Sequence changes in a minibinder against a DinB-like domain-containing protein

The target was a DinB-like domain-containing protein from the Bacteroidota/Chlorobiota group: MTKYQLIETFVKNHQILIDYIDQLEKEGYLYTQGGKWTAGQQLHHVGSTIVPFTKALVSKEYLVQKFGDLDRSTWSYQTVLDNYAKTSLKAPEQFLPPAEVSFEQKETIITSLHSDLKKISALLELYEEDELDLLVIPHPLLGKMNIREIFYLMGYHPIHHLKQIKTLLNNYEV

The starting binder was: GKEFSFSSSNAFSREFWNMSLPELIKDIEEILDKLLKKDGNGNSPPVQDLKELVDFLREYYGDSEEFKEFYKRFKKKIQ

Predicted structure:
């Protein structure tokens, strides 16, 4: 996928998640069964996972100096997803949502998420295509990854969580 | 680990990197010192790239006394 396709997929798939959660009534937004995250917790979690990139993408020099080089070629999109599926799939502690994410917080979280999507997209626009394969950011579950591979996951991640919300709400009859 | 909650008044901003402000400052100062040792030029493209991160962090940490002191040191070094 090109830089432009990565940005487009990243923004589109987060908007799909946002729109789905935004149309939920309060009871659906707060619904949970079996210790699963509520739709509100899912929204908070997804938002929290993109915030680091509003900082990390600001300085290419910081990335080069801090994280160095990748000792392998860029994984394909399918290889990235396959490797992700082999992890625990447990959110790292710093990305766990709060125990309660209120309905009144929904608009603030969505507004912040829209702002961060815009900031990250603008930052990624400043990268050359080859820099996506060269510059490294460690992923908490997959270790060293380049920016292209990270954005394969960042495009997939909101859809993964949307499926979890839909599965949960299949048990909600009202 | 989980010293700050995403549900706090600044939940979506300053703590999302799994690094404390002192650790981030240490990283930036070490990188700056390395760049200046190599070139000595505070206006070089690598130093200006790093400055973009410092100016960005000022938006989030500008009220912190630790960040204010770091910012003074950073500006002095790149003069």

All structures and effects on binding described here were computed, and none has been tested experimentally.

The first trial was F6P+L35D+E52D. Binder F6 had no steady contact, L35 lay against target E61, and E52 grazed target V58. Computationally, the variant bound comparably to the parent sequence, which was kept. P6 met target K86 and T87, and binder F4 reached target W75, N83 and T87, but D35 put a negative charge beside target E61, and binder D49 stopped packing against target K60. Gains and losses may have cancelled.

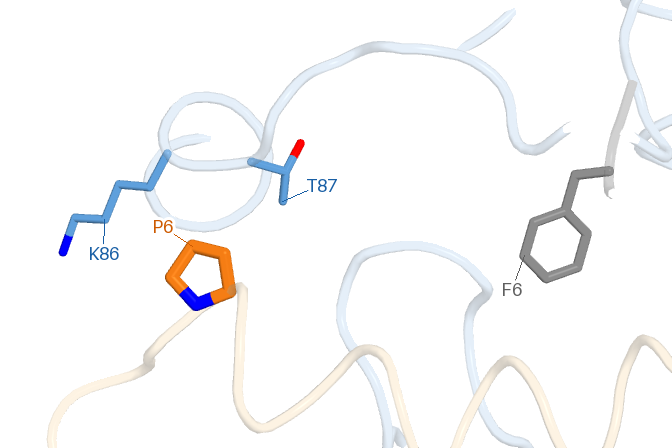
F6P near target K86 and T87, with the old side chain gray, the new one orange and target residues blue. The close-ups each come from a single predicted structure, whose polar contacts are dashed; the description keeps to bonds found in a majority of the models.

In I28L+I31W+F56L, both isoleucines had rested on target Y62, I31 also on Q65, and F56 had covered target T54, K55 and V58. With these changes, the complex was expected to be far less stable. The binder could not be placed reliably. Tryptophan may have been too bulky beside target Y62, though any of the changes could have been responsible.

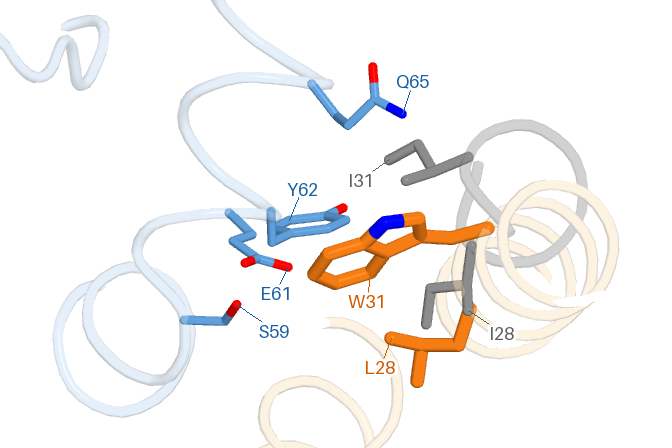
I31W and I28L with target S59, E61, Y62 and Q65.

Next came K2D+F12L+S13P, at binder positions with no consistent target contact. Binding held steady, per the model, and the parent sequence stayed. The binder shifted, bringing L12 onto target G143 and P13 just within reach of target P138. Binder F16 and L50 gained contact with target Y62 while L24 lost it, which looked like an even trade.

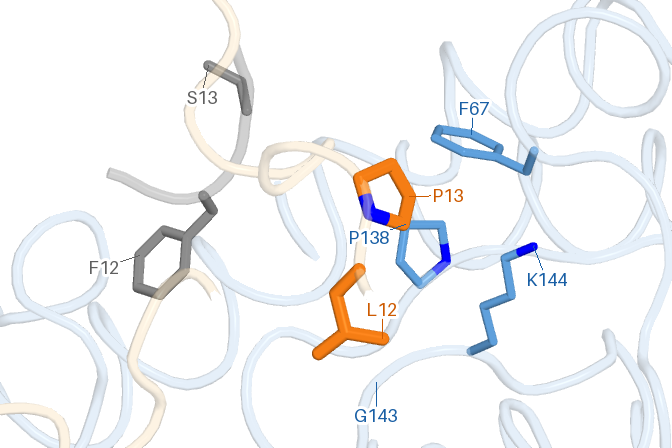
F12L and S13P with target F67, P138, G143 and K144.

F16V+L50N+F56A replaced a phenylalanine with no steady partner, a leucine brushing target S59 and Y62, and the ring over target T54, K55 and V58. The prediction: a far worse binder, with no dependable placement. Shrinking both aromatic residues and making L50 polar probably removed too much hydrophobic surface.

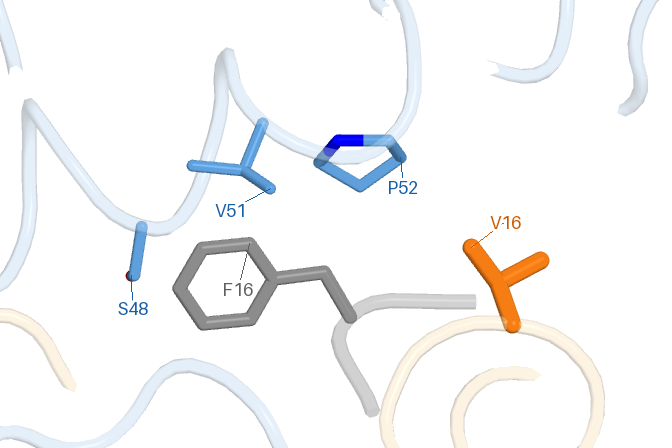
F16V, overlaid on the parent sequence's pose, with target S48, V51 and P52.

Consider S5D+F16L+D27A. Binder S5 and F16 had no regular partners, whereas D27 hydrogen-bonded to target Y62 and formed a salt bridge with target K66. The changes badly hurt predicted binding and left the binder's position uncertain. Alanine can make neither polar interaction, so D27A was the natural suspect, although it was not tested alone.

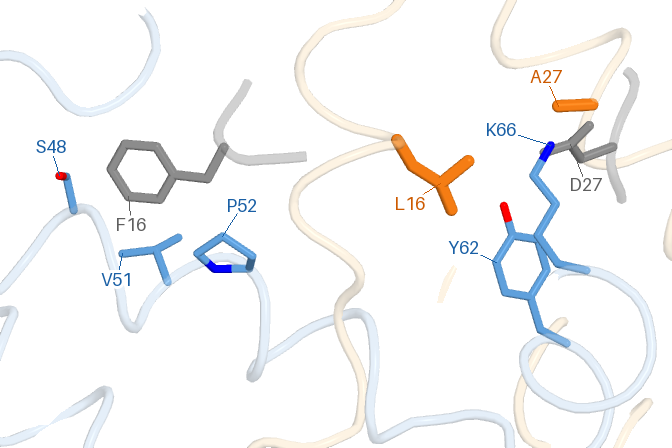
F16L and D27A, overlaid on the parent sequence's pose, with target S48, V51, P52, Y62 and K66.

Of the binder residues changed in K2E+F12G+M19V, only M19 had a steady contact, with target K66. The variant was predicted to bind worse. In a shifted pose, V19 lost that contact, G12 skimmed target F95, and the binder's N-terminus reached target W37, H160 and Q164. Those additions apparently did not make up for the shorter side chain at 19 or a flexible glycine in the first helix.

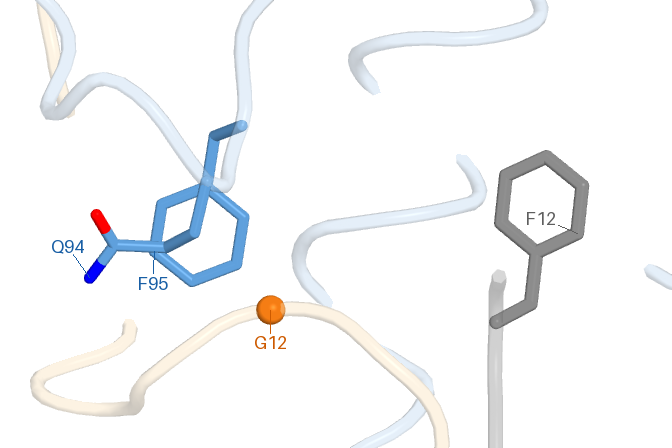
F12G with target Q94 and F95.

D27N+I28V+L35M altered the binder's second helix, where D27 had engaged target Y62 and K66, I28 target Y62, and L35 target E61. In the calculation, this binder compared very unfavorably with the parent sequence and found no convincing pose. The changes look conservative, but asparagine lacks the charge for a salt bridge and valine has less reach, either of which might have loosened the hold around target Y62.

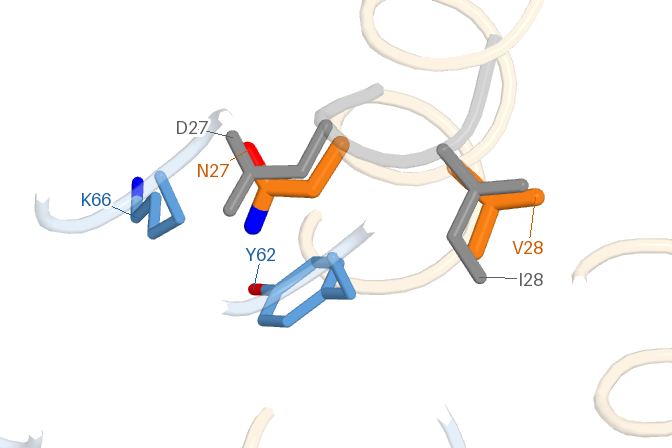
D27N and I28V, overlaid on the parent sequence's pose, with target Y62 and K66.

The next trial was F6Y+I31L+D49Q. Binder F6 had no fixed partner, I31 touched target Y62 and Q65, and D49 hydrogen-bonded to target S59 and the backbone of K60 and E61. Given these changes, the modelled complex was much less stable, and its geometry unreliable. A short carboxylate suits the exposed backbone amides where a target helix begins, and the longer, neutral glutamine plausibly could not stand in.

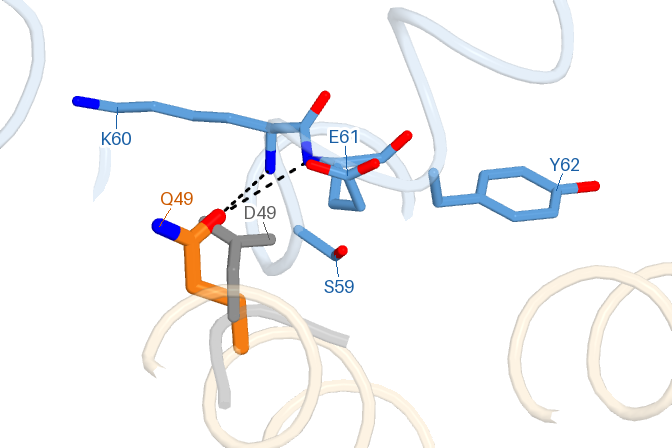
D49Q with target S59, K60, E61 and Y62.

K2Y+L35Y+L53M changed an unengaged lysine, the leucine on target E61, and the leucine nestled among target V58, S59 and Y62. Binding dropped sharply, per the model. No trustworthy pose emerged to show why, though flexible methionine may have filled the space of L53 poorly.

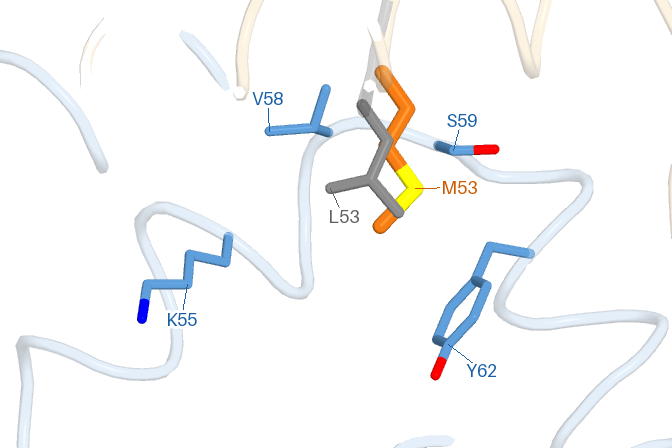
L53M with target K55, V58, S59 and Y62.

In K2N+F6L+M19W, binder K2 and F6 had lacked steady contacts, and M19 had leaned on target K66. The computed result: essentially no change in binding, so the parent sequence stood. The binder moved, putting L6 on target L141, W19 on target Y62 and F16 on target A56, while L24 left target Y62. New hydrophobic contacts did not guarantee a gain.

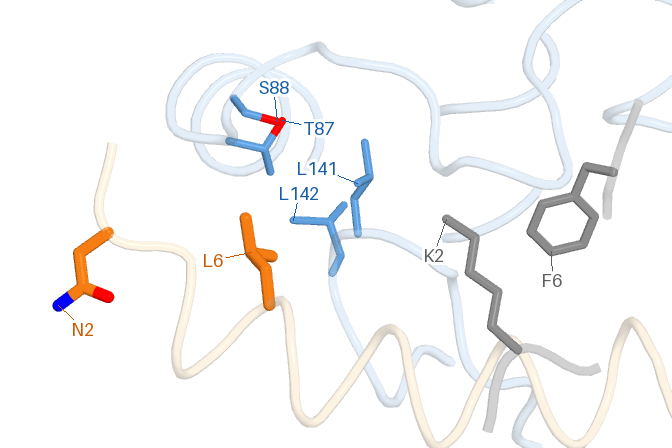
F6L and K2N with target T87, S88, L141 and L142.

Take S7I+L50Q+E52A next. Binder S7 had no lasting contact, L50 lightly touched target S59 and Y62, and E52 grazed target V58. The combination hurt modelled binding severely, and no clear pose remained. Such light contacts hardly explain the loss, but L50 had again become polar, and it may have supported the binder's own helix packing.

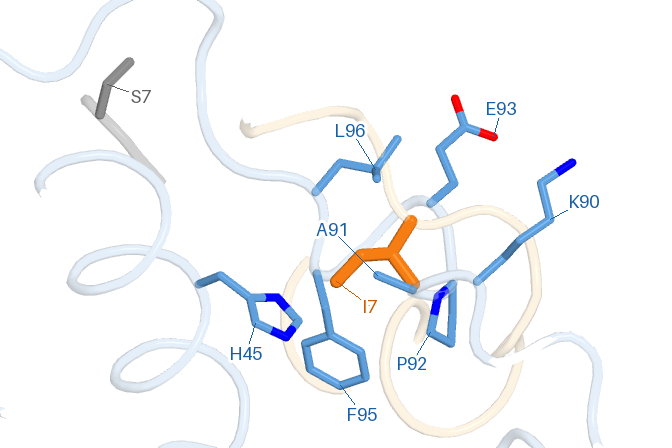
S7I, overlaid on the parent sequence's pose, with target H45, K90, A91, P92, E93, F95 and L96.

K2Y+L50F+L53I replaced the unengaged lysine and both leucines near target S59 and Y62, of which L53 also met target V58. This variant was predicted to bind far worse and could not be positioned with confidence. Both leucine replacements were hydrophobic, so shape may have mattered as well, although K2Y could also have contributed.

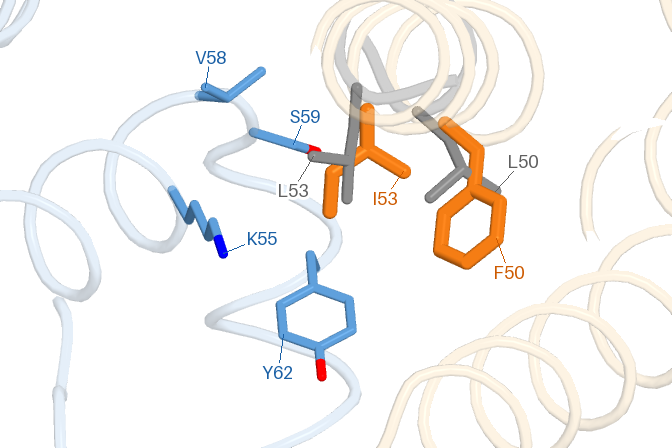
L53I and L50F with target K55, V58, S59 and Y62.

K34L+L50V+Y61G involved only glancing contacts: binder K34 with target Q65, L50 with target S59 and Y62, and Y61 with target K55. Computationally, it bound less favorably than the parent sequence. L34 still grazed target Q65, V50 settled against target E61, and G61 had no steady contact. Glycine and valine both favor helices poorly, so the binder's third helix may have suffered.

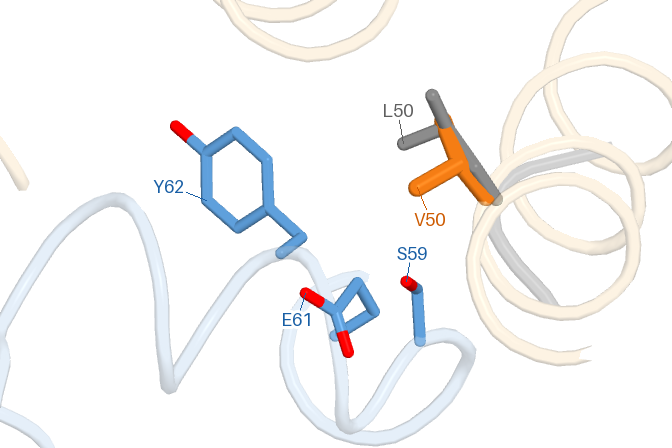
L50V with target S59, E61 and Y62.

In K2Y+S5Q+Y61K, binder K2 and S5 had no regular partners, and Y61 had skimmed target K55. With these changes, the complex was expected to be far less stable, and no reliable pose was found. The old contacts explain little. K61 might have repelled target K55, but K2Y was also common to three large losses.

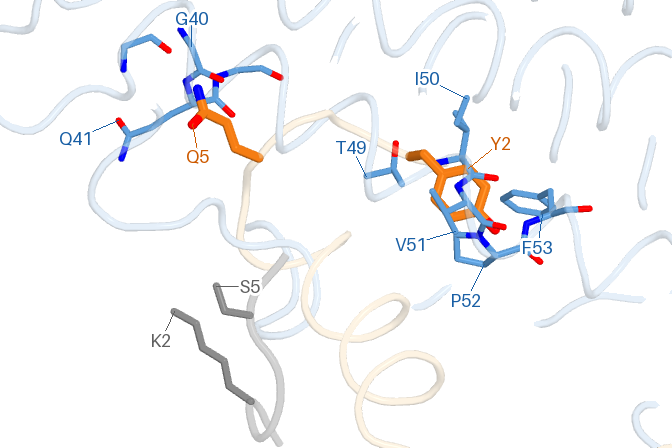
K2Y and S5Q, overlaid on the parent sequence's pose, with target T38, G40 to Q42 and T49 to F53.

Then came F6L+S13Q+F56Y. Binder F6 and S13 had no steady contacts, and F56 lay across target T54, K55 and V58. Binding rose, per the model, and this variant became the parent sequence. Q13 lay along target P138, H139, P140 and G143, while Y56 kept the ring's contacts and added a hydrogen bond to target T54. L6 had no steady partner, and binder L24 lost target Y62. Glutamine's reach and tyrosine's hydroxyl were both plausible contributors, but the trial did not separate them.

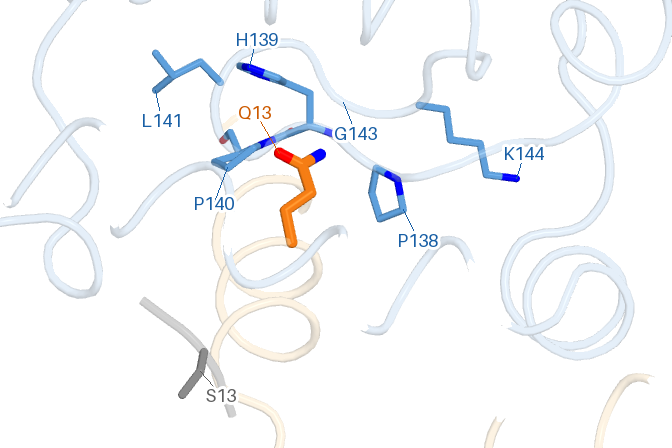
S13Q with target P138, H139, P140, L141, G143 and K144.

Q48R+E52L+Y60N altered the binder's third helix, where Q48 had no steady contact, E52 grazed target V58, and Y60 had hydrogen-bonded to target K119. The prediction: a better binder, carried forward as the parent sequence. The contacts did not explain it. Neither R48 nor N60 engaged the target, L52 still only brushed target V58, and binder Y56 lost its hydrogen bond and packing with target T54. Helix stability or the more positive net charge may have played a part.

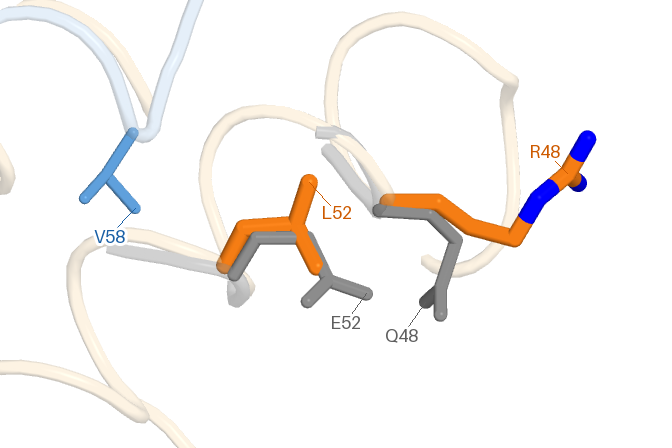
E52L and Q48R with target V58.

Now consider S9N+N10T+I31L. Binder S9 and N10 had skimmed target L141 and P140, respectively, and I31 had rested on target Y62 and Q65. The changes hurt predicted binding and were dropped. N9 grazed target G143, T10 had no steady contact, and L31 kept target Q65 but exchanged Y62 for E61. Leaving the aromatic ring was a likely cost, consistent with the earlier losses that included changes at I31.

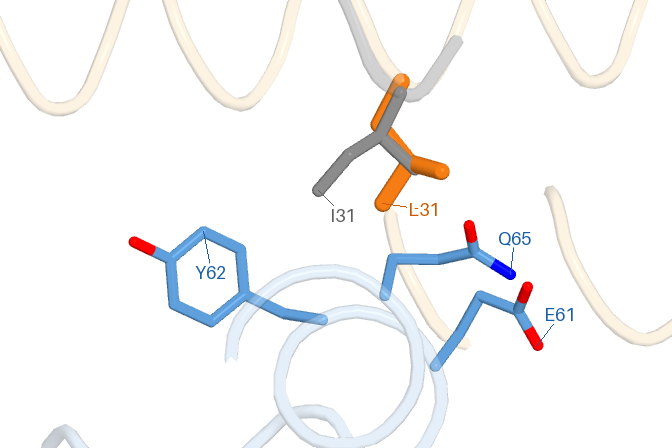
I31L with target E61, Y62 and Q65.

For F16L+K34R+Y56W, the parent sequence by now had F16 against target A56, F67, I137 and P138, K34 hydrogen-bonded to target Q65, and Y56 on target K55 and V58. The variant was predicted to bind about equally and was not adopted. L16 retained only target F67 and P138, R34 kept the hydrogen bond, and W56 kept the packing and added a hydrogen bond to the backbone of target T54. Binder M19 gained target Y62, but W17 lost packing with target I137 and P138, and L53 with target S59. The gains seemingly offset the losses.

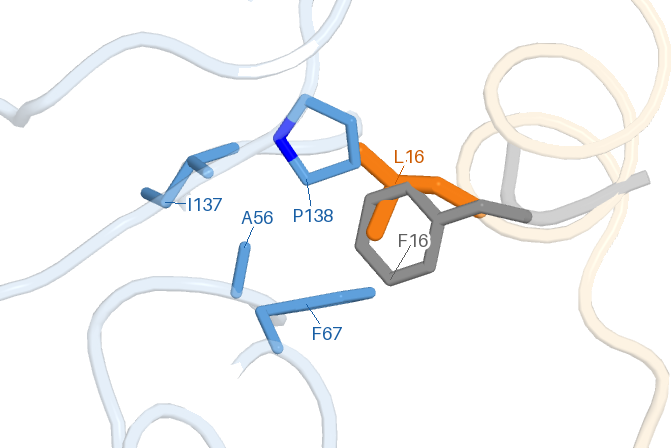
F16L with target A56, F67, I137 and P138.

The best design carried F6L+S13Q+Q48R+E52L+F56Y+Y60N and was predicted to bind far better than the starting binder, with a confidently modelled interface. Its sequence was: GKEFSLSSSNAFQREFWNMSLPELIKDIEEILDKLLKKDGNGNSPPVRDLKLLVDYLRENYGDSEEFKEFYKRFKKKIQ

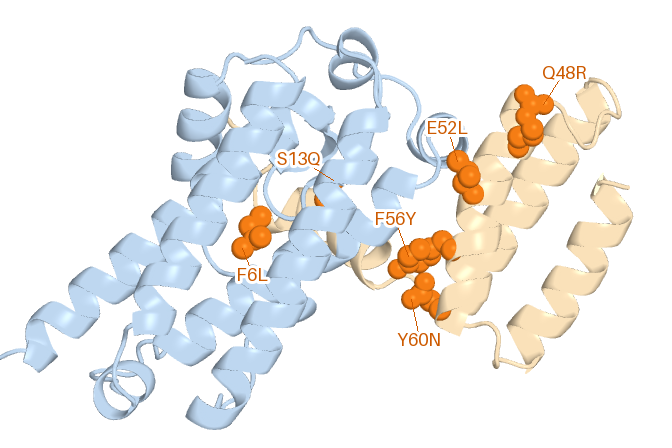
The final complex, with the target pale blue, the binder pale orange and the side chains that differ from the start as orange spheres.

Against this target, the predictions favored a binder that surrounds target Y62 with closely fitting aliphatic side chains, notably I31 and L53, supported by two aspartates. Binder D27 paired with target Y62 and K66, and D49 with target S59 and the backbone of K60 and E61. Binder position 56 appeared to need an aromatic ring over target K55 and V58, with phenylalanine, tyrosine and tryptophan all accommodated and a hydrogen bond to target T54 dispensable. At a second patch, around target P138, the favored design used Q13 and the aromatic F12, F16 and W17, although leucine at 12 or 16 was tolerated.

Because changes always came in groups, the cautions are inferences. The predictions argued against neutralizing binder D27 or D49, reshaping I28, I31 or L53, losing the ring at 56, or putting glycine into the helices. They also disfavored every variant that replaced binder L50 or Y61 or placed tyrosine at position 2, so a residue with little target contact was not necessarily free to change.